# Tuning an antibody against a Shewanella DUF2384 protein

The target is a DUF2384 domain-containing protein from Shewanella sp. SG41-4, and the sequence used here may be just one domain of it. The binding site spans several helices, their neighbouring loops and the C-terminal tail, mixing hydrophobic and charged side chains.

Target sequence: MTTKDEFDALLINHDDVKKEVLALFNGRCDVALEWLKETRPQLMGVSPSSIIDTDKQRVLDLIFQIKTGDIS

Starting antibody Fv: VH: QVQLQQPGAELVKPGTSMKLSCKASGYTFTNSYIHWVKQRPGQGLEWIGMIRPDKGSVKYNENFKSKATLTVDKSSSTAYMQFSSLTSEDSAVYYCVRIGSGDIDTPSDLEYWGQGTTLTVSS VL: DIVLTQSPASLAVSLGQRATISCRASESLYLDLLELLHWYQQKPGQPPKLLIFRADIRESGIPVRFSGSGSRTDFTLTINPVEADDVATYYCHQNAKAPATFGSGTKLEIK

Computed backbone of the complex, before any changes:
């Protein structure tokens, strides 16, 4: 399974997140996949991928915060 | 085809309030962020704040919190910046800026700037 | 606030030569696997135009003679070769930490 295949599988029902995270990383799905899989202090120690099905809006909000430089 | 249309110039008296408009076209208004930027000769470029049209949520540069209010009208696809009480220090060019959404197949990945409104505050 | 210090404030370069513009940040701009430093070109009477985003990525339609490099606090915009159309003021801009800030600008002229 390629990195592209894993990325597409992770986001198969989340076109909104897929669009935003690819925009963030200039279409680099390998870097976007790494970002999605890493645990983050802003998410209280869980990864974006682990909450994407239960709290997708929090993931979208985090992406917007990074894009705008509002990460505190 | 993305455009952010701003009035070219506004002349106003000190102490008044004023609402600057930024009319968006060529994309889905609620799918992206609108920023506002002030430019004065000698002061450079200053970020005022940003608004997320789908939620109406805003974030301000602290230096502008008491001066500017950012709003949107989704029905007209228009972002607004309202000044509370104008002084000569508010004379500047004001830009609205649309941050791209990253859609792979469209020009919406590009950042677009309005042409700017030259605001002159003069007694 | 993150201060962006540009140097030089102005620069005169012969056609066909290399121009190098520096931007130094008071804090690291590396966040979430990104270098959140961007370069803009502005000509008189026009809005700023995005050239390079996230340190080294050219915006669509920007010629390859514009390149960006750097990381953390030290960033460079290189124009090589300089053409007459490049007469403008260049700004760096960060959105790593609110409030977003701009450098003071570098004016490029042809000598």
């Amino acid at each position: 399974m390629t990195t592209k295949d894993e990325f597409d599988a992770l986001l198969i029902n989340h076109d909104d997140v897929k669009k935003e995270v690819l925009a963030l990383f200039n279409g680099r799905c390998d870097v976007a996949l790494e970002w999605l899989k890493e645990t983050r202090p802003q998410l209280m120690g869980v990864s974006p991928s682990s909450i994407i099905d239960t709290d997708k809006q929090r993931v979208l909000d985090l992406i917007f915060q990074i894009k705008t430089g509002d990460i505190s | 085809q993305v455009q952010l249309q701003q009035p070219g110039a506004e002349l106003v008296k000190p102490g008044t309030s004023m609402k600057l408009s930024c009319k968006a076209s060529g994309y889905t208004f609620t799918n992206s962020y609108i920023h506002w930027v002030k430019q004065r000769p000698g002061q450079g470029l200053e970020w005022i704040g940003m608004i997320r049209p789908d939620k109406g949520s805003v974030k301000y540069n602290e230096n502008f919190k008491s001066k500017a209010t950012l709003t949107v009208d989704k029905s007209s696809s228009t972002a607004y910046m309202q000044f509370s009480s104008l002084t000569s220090e508010d004379s500047a060019v004001y830009y609205c800026v649309r941050i791209g959404s990253g859609d792979i197949d469209t020009p919406s990945d590009l950042e677009y700037w309005g042409q700017g409104t030259t605001l002159t505050v003069s007694s | 606030d993150i201060v962006l210090t540009q140097s030089p404030a102005s620069l005169a370069v012969s056609l066909g030569q290399r121009a190098t513009i520096s931007c130094r940040a008071s804090e690291s701009l590396y966040l979430d696997l990104l270098e959140l430093l961007h370069w803009y070109q502005q000509k008189p009477g026009q809005p700023p135009k995005l050239l390079i985003f996230r340190a080294d990525i050219r915006e669509s339609g920007i010629p390859v003679r514009f390149s960006g490099s750097g990381s953390r606090t030290d960033f460079t915009l290189t124009i090589n070769p300089v053409e007459a159309d490049d007469v403008a003021t260049y700004y760096c801009h960060q959105n790593a930490k609110a409030p977003a800030t701009f450098g003071s600008g570098t004016k490029l002229e042809i000598k």

Binder residues are marked HC (heavy chain) or LC (light chain) and numbered sequentially along each chain. All structures and outcomes here are computed; no affinity has been measured.

## 1. LC Phe53Thr and LC Arg54Val

LC Phe53 is a framework residue with no steady target contact. Beside it in CDR-L2, LC Arg54 hydrogen-bonds to the backbone of target Leu24.

Predicted affinity after the two mutations is sharply reduced, so the starting design stays. The mutant cannot be placed on the target with confidence. Valine's side chain cannot form the hydrogen bond, and removing an aromatic ring may unsettle the loop's base. Either change could be responsible.

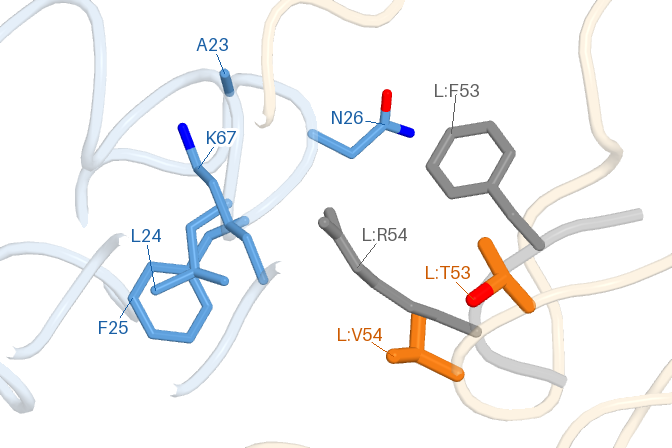
LC Arg54Val and LC Phe53Thr near target Ala23, Leu24, Phe25, Asn26 and Lys67, with old side chains in gray, new ones in orange and target residues in blue. The close-ups each come from a single predicted structure, whose polar contacts are dashed; the text goes by what most predictions agree on, which may be fewer bonds.

## 2. HC Ser101Asp and LC Arg58Leu

HC Ser101, in CDR-H3, grazes target Lys67. LC Arg58, in CDR-L2, has no consistent contact.

The pair registers as roughly flat in predicted affinity and is not kept. HC Asp101 makes a backbone hydrogen bond to target Lys67, and HC Ile104 now packs against target Ala23. However, the new carboxylate lies near the like-charged target Glu20, which may cancel those gains. LC Leu58 stays out of contact.

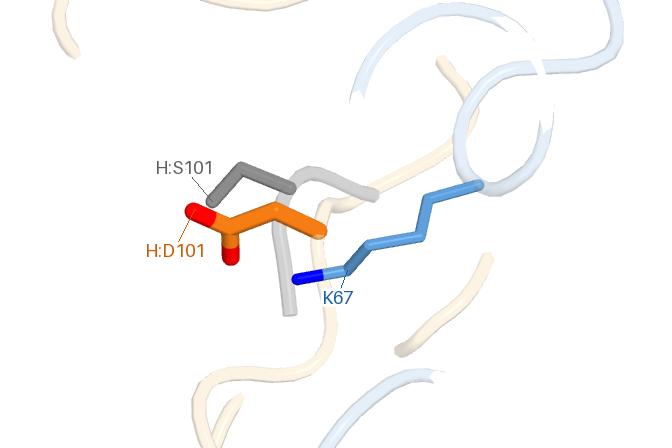
HC Ser101Asp beside target Lys67, with the old binder laid onto the new pose.

## 3. LC Leu33Val

LC Leu33, in CDR-L1, rests against target Phe25, Val31, Glu34 and Trp35, a largely hydrophobic patch.

In the prediction, this mutant falls far short of the best design so far, and it is dropped. No reliable binding pose emerges. Valine is still hydrophobic, but it is shorter and branches next to the backbone, so it probably cannot fill the same space.

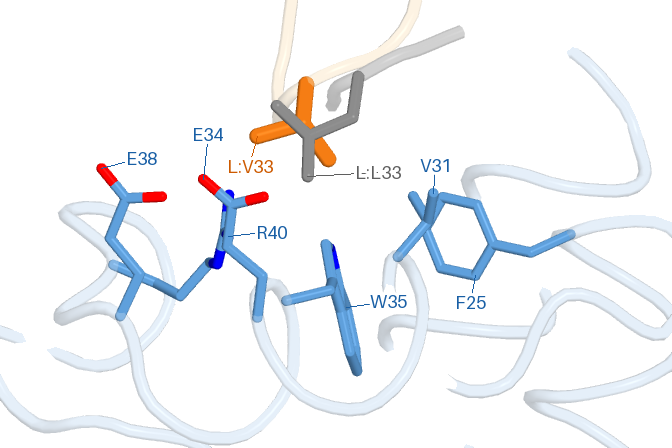
LC Leu33Val with target Phe25, Val31, Glu34, Trp35, Glu38 and Arg40.

## 4. LC Leu33Asn

The same leucine, packed against target Phe25, Val31, Glu34 and Trp35, now becomes asparagine.

This variant is expected to lose much of its affinity, so leucine stays. Again the complex cannot be modelled with confidence. Asparagine resembles leucine in shape, but its polar amide is costly to bury against nonpolar groups. Together with the valine result, this suggests that the patch needs both reach and hydrophobicity.

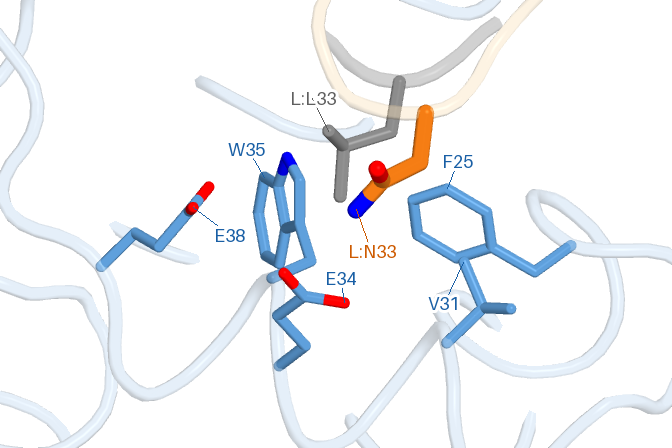
LC Leu33Asn with target Phe25, Val31, Glu34, Trp35 and Glu38.

## 5. HC Gly102Ser and LC Ala98Leu

HC Gly102, in CDR-H3, lightly brushes target Ala23. LC Ala98, in CDR-L3, makes no lasting contact.

Introducing both mutations increases predicted affinity, and this mutant becomes the best design so far. HC Ser102 has no steady contact, while LC Leu98 just reaches target Gly69 and Ile71. HC Met50 and LC Asn95 also begin packing against target Gly69. A closer fit around the target's tail may explain the gain, although serine could also help by restricting CDR-H3. Neither mutation is tested alone.

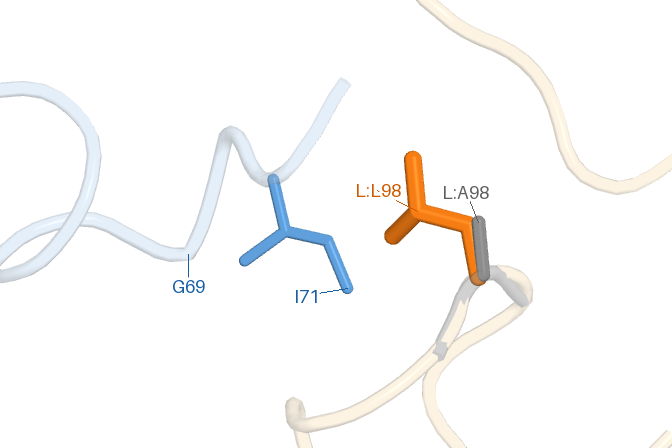
LC Ala98Leu near target Gly69 and Ile71, with the old binder laid onto the new pose.

## 6. HC Asp54Ser

HC Asp54 sits in CDR-H2 without steadily touching the target.

Predicted affinity after HC Asp54Ser is improved, and the mutation joins the previous two. Serine makes no steady contact either, so contacts do not explain the result. Removing a negative charge might ease long-range repulsion from acidic target residues, but that is conjecture.

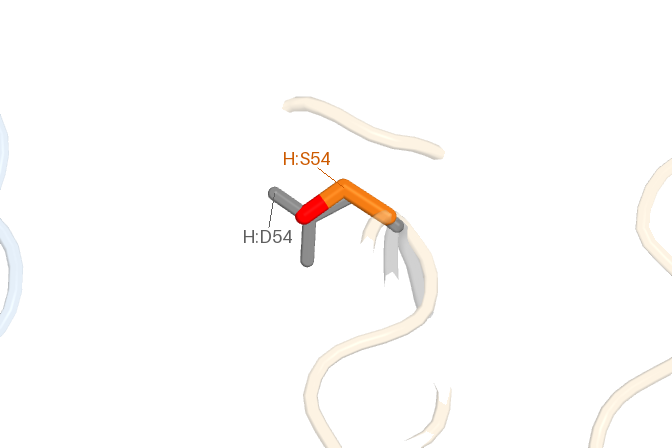
HC Asp54Ser, with no target residue close enough to be drawn.

## 7. HC Ser32Leu

HC Ser32, in CDR-H1, makes only glancing contact with target Phe64.

Predicted affinity is sharply down, and the mutation is rejected. The mutant has no dependable pose. Leucine might seem a natural partner for a phenyl ring, but there may be no room for it, or its bulk may distort the loop.

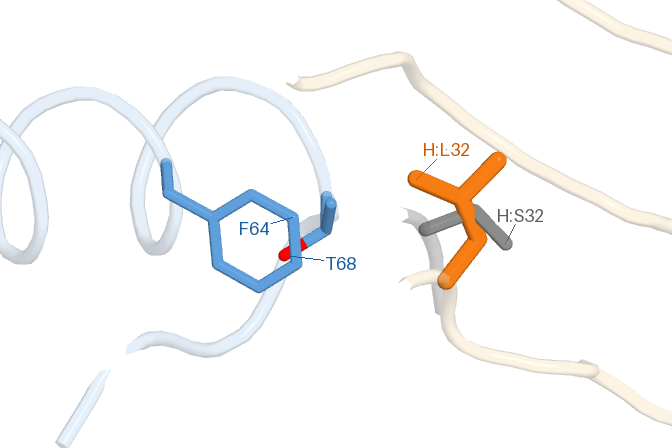
HC Ser32Leu near target Phe64 and Thr68.

## 8. HC Ser101Glu and LC Leu33Val

In the best design so far, HC Ser101 hydrogen-bonds to target Glu20. LC Leu33 still lies against target Phe25, Val31, Glu34 and Trp35.

The double mutant is predicted to underperform that design by a wide margin and is discarded. Its placement on the target is uncertain. HC Glu101 could repel target Glu20, but LC Leu33Val gives a similarly large setback alone in mutant 3, so the glutamate's effect cannot be judged.

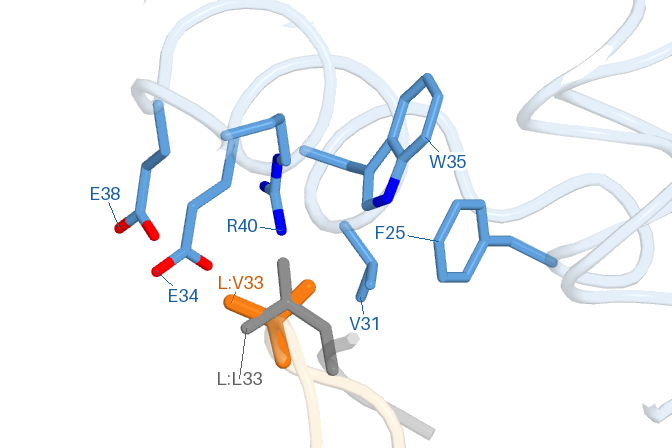
LC Leu33Val with target Phe25, Val31, Glu34, Trp35, Glu38 and Arg40.

## 9. HC Gly100Trp

HC Gly100, in CDR-H3, only skims target Phe64 and Thr68.

The tryptophan variant is expected to lose affinity, so glycine stays. The new ring does pack against target Phe64, Lys67 and Thr68. Elsewhere, though, HC Lys55 loses a salt bridge with target Asp61, and LC Leu98 no longer packs against target Ile71. The bulky side chain probably shifts the binder, costing more across the interface than it gains locally.

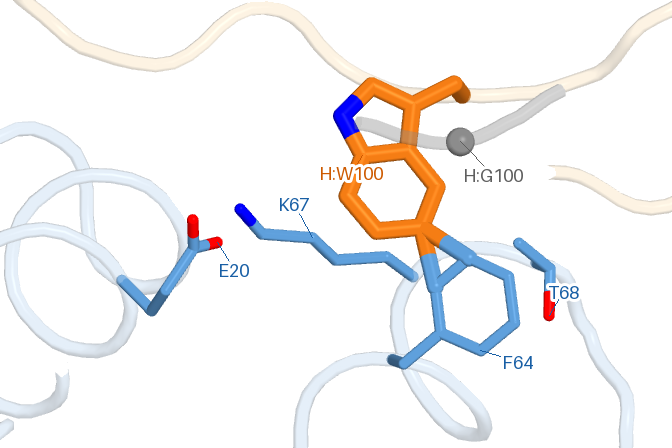
HC Gly100Trp with target Glu20, Phe64, Lys67 and Thr68.

## 10. HC Ser108Ala and LC Ile57Leu

HC Ser108, in CDR-H3, has no stable target contact. LC Ile57, in CDR-L2, leans on target Asn26.

Introducing the pair decreases predicted affinity, and neither is kept. HC Ala108 stays out of contact and LC Leu57 still packs against target Asn26, so the contacts offer no explanation. The altered branching or the missing hydroxyl could affect loop shape.

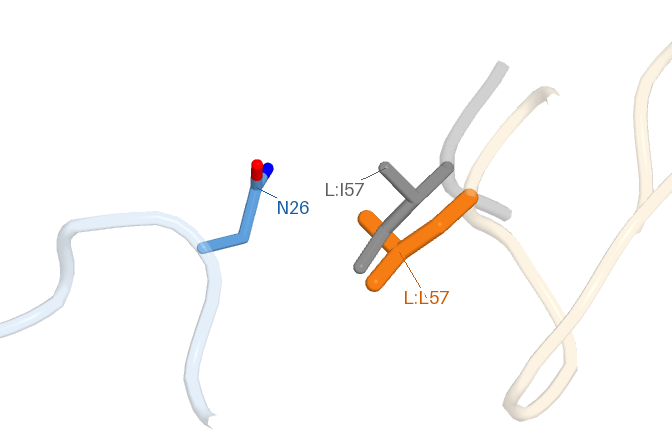
LC Ile57Leu beside target Asn26.

## 11. HC Pro107Val

HC Pro107 lies in CDR-H3 and makes no consistent contact with the target.

Predicted affinity after HC Pro107Val is essentially unchanged, and proline is retained. Valine does not engage the target either. The loop apparently does not depend on proline's rigid ring here.

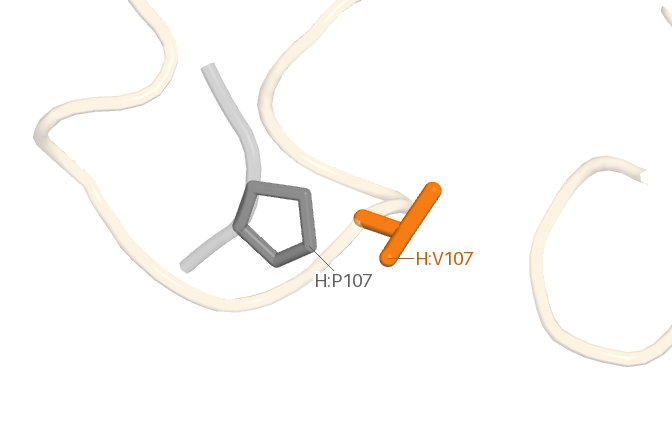
HC Pro107Val, with the old binder laid onto the new pose and no target residue close enough to be drawn.

## 12. LC Leu98Ile

LC Leu98, introduced in mutant 5, packs against target Ile71 in the best design so far.

Predicted affinity is up, and this mutant takes over as the best design so far. Isoleucine keeps the contact with target Ile71, while new hydrogen bonds appear on the heavy chain. HC His35 and the backbone of HC Ile99 bond to target Thr68, and the backbone of HC Ser101 bonds to target Lys67. The salt bridge between HC Lys55 and target Asp61 is lost.

Leucine and isoleucine are equal in size, so shape is the likely cause: the different branching may let the end of the target's helix settle against the heavy chain.

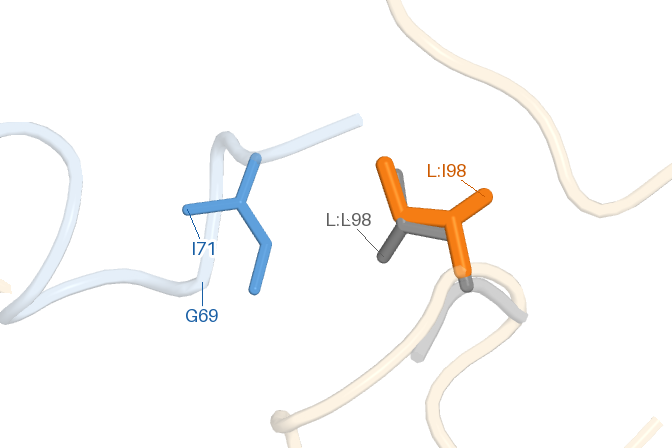
LC Leu98Ile near target Gly69 and Ile71.

## 13. LC Arg54Lys

LC Arg54 now both packs against target Leu24 and hydrogen-bonds to its backbone.

The lysine mutant is predicted to bind less well than the best design so far and is set aside. It keeps the hydrogen bond but loses the packing. The bonds from HC His35 and HC Ile99 to target Thr68, and from HC Ser101 to target Lys67, also disappear. Arginine's broad, flat guanidinium group may steady the pose in a way that positive charge alone cannot.

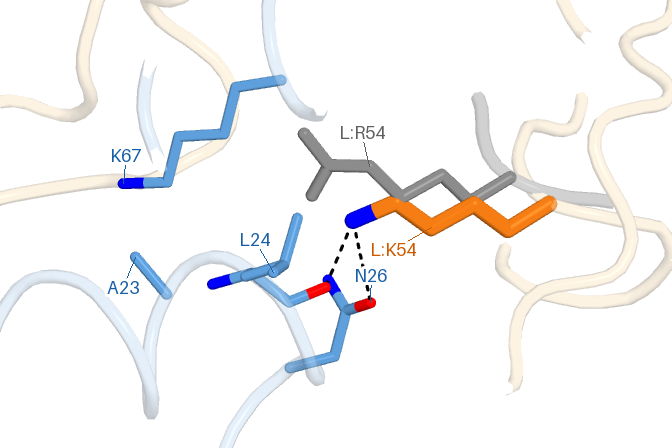
LC Arg54Lys with target Ala23, Leu24, Asn26 and Lys67.

## 14. HC Asp105Gly and LC Arg54Lys

HC Asp105, in CDR-H3, has no steady contact. LC Arg54 holds target Leu24 through packing and a bond to its backbone.

This variant is expected to lose affinity and is not carried forward. HC Gly105 makes no steady contact, and LC Lys54 again keeps only the hydrogen bond. HC His35 and HC Ile99 lose their bonds to target Thr68, and HC Lys59 stops packing against target Asp70. The lysine could account for the decline by itself, and the glycine does not rescue it.

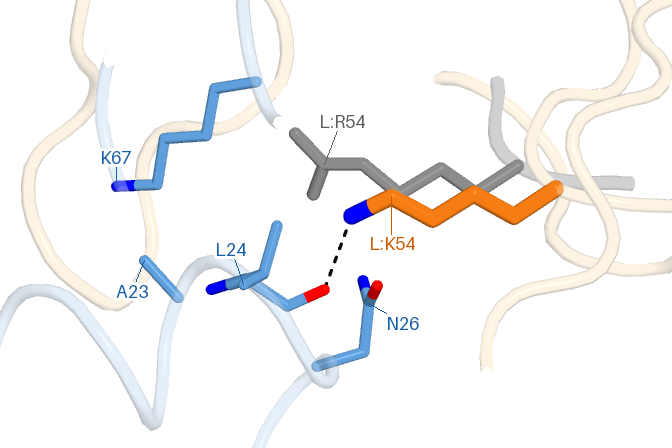
LC Arg54Lys with target Ala23, Leu24, Asn26 and Lys67.

## 15. HC Ser108Ala and LC Arg54Lys

HC Ser108 now brushes target Glu20 and Lys67, while LC Arg54 packs against target Leu24 and bonds to its backbone.

Introducing these mutations lowers predicted affinity, so both are rejected. HC Ala108 loses its light contacts, and LC Lys54 keeps its hydrogen bond without the packing. HC Lys55 regains the salt bridge with target Asp61, but the same heavy-chain bonds to target Lys67 and Thr68 vanish as in mutant 13. That resemblance points to the lysine and leaves the alanine's contribution uncertain.

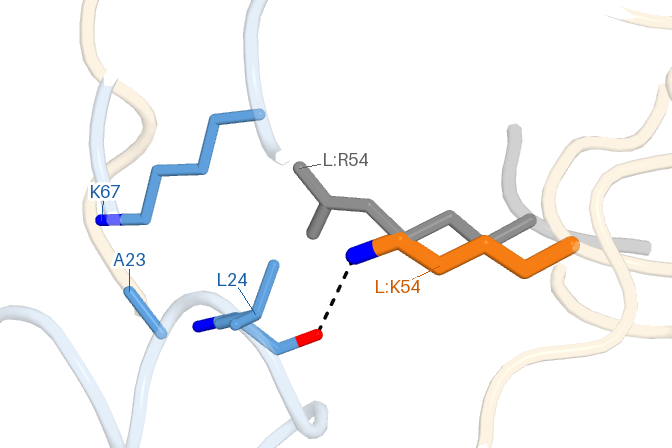
LC Arg54Lys with target Ala23, Leu24 and Lys67.

## The resulting design

The best design overall is mutant 12, which differs from the start by HC Asp54Ser, HC Gly102Ser and LC Ala98Ile. It is predicted to bind far better than the starting antibody, and its interface is modelled with confidence.

Final sequence: VH: QVQLQQPGAELVKPGTSMKLSCKASGYTFTNSYIHWVKQRPGQGLEWIGMIRPSKGSVKYNENFKSKATLTVDKSSSTAYMQFSSLTSEDSAVYYCVRIGSSDIDTPSDLEYWGQGTTLTVSS VL: DIVLTQSPASLAVSLGQRATISCRASESLYLDLLELLHWYQQKPGQPPKLLIFRADIRESGIPVRFSGSGSRTDFTLTINPVEADDVATYYCHQNAKIPATFGSGTKLEIK

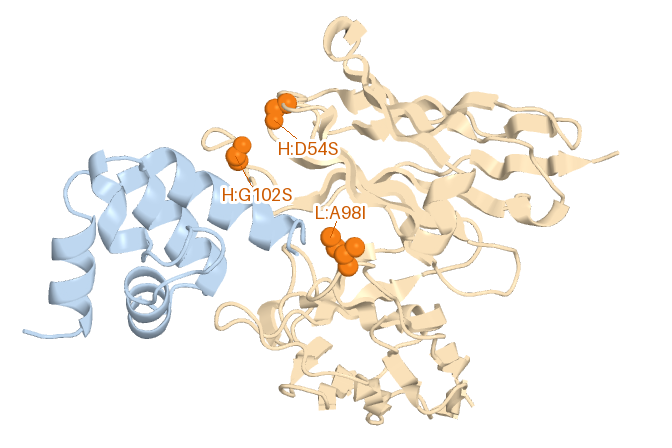
The whole final complex, with the target in pale blue, the binder in pale orange and the side chains that differ from the start as orange spheres.

## What this target wants from a binder

On the light chain, the predictions favor leucine at LC 33, with the reach and hydrophobicity to cover target Phe25, Val31 and Trp35. They favor arginine at LC 54 against target Leu24, and isoleucine over leucine at LC 98 against target Ile71. Around these, LC Leu31 and LC Leu34 add hydrophobic packing, LC Ile57 meets target Asn26, and LC Asp32 pairs with target Arg40.

On the heavy chain, the favored models hydrogen-bond to target Lys67 and Thr68 through HC His35 and the CDR-H3 backbone. HC Tyr33 and HC Ser102 pack against target Phe64, and HC Met50 covers target Gly69 and Asp70. Salt bridges join HC Arg52 to target Asp61, HC Lys59 to target Asp70, and HC Asp109 to target Lys67. These side chains are not tested individually. Serine is favored over aspartate at HC 54, for reasons that remain unclear.

The predictions argue against a shorter or polar residue at LC 33, lysine at LC 54, and added bulk at HC 32 or HC 100. An acidic residue at HC 101, near target Glu20, shows no benefit in the combinations tried. Above all, they favor side chains that fit without disturbing the rest of the interface, where even a conservative swap can make or break distant hydrogen bonds.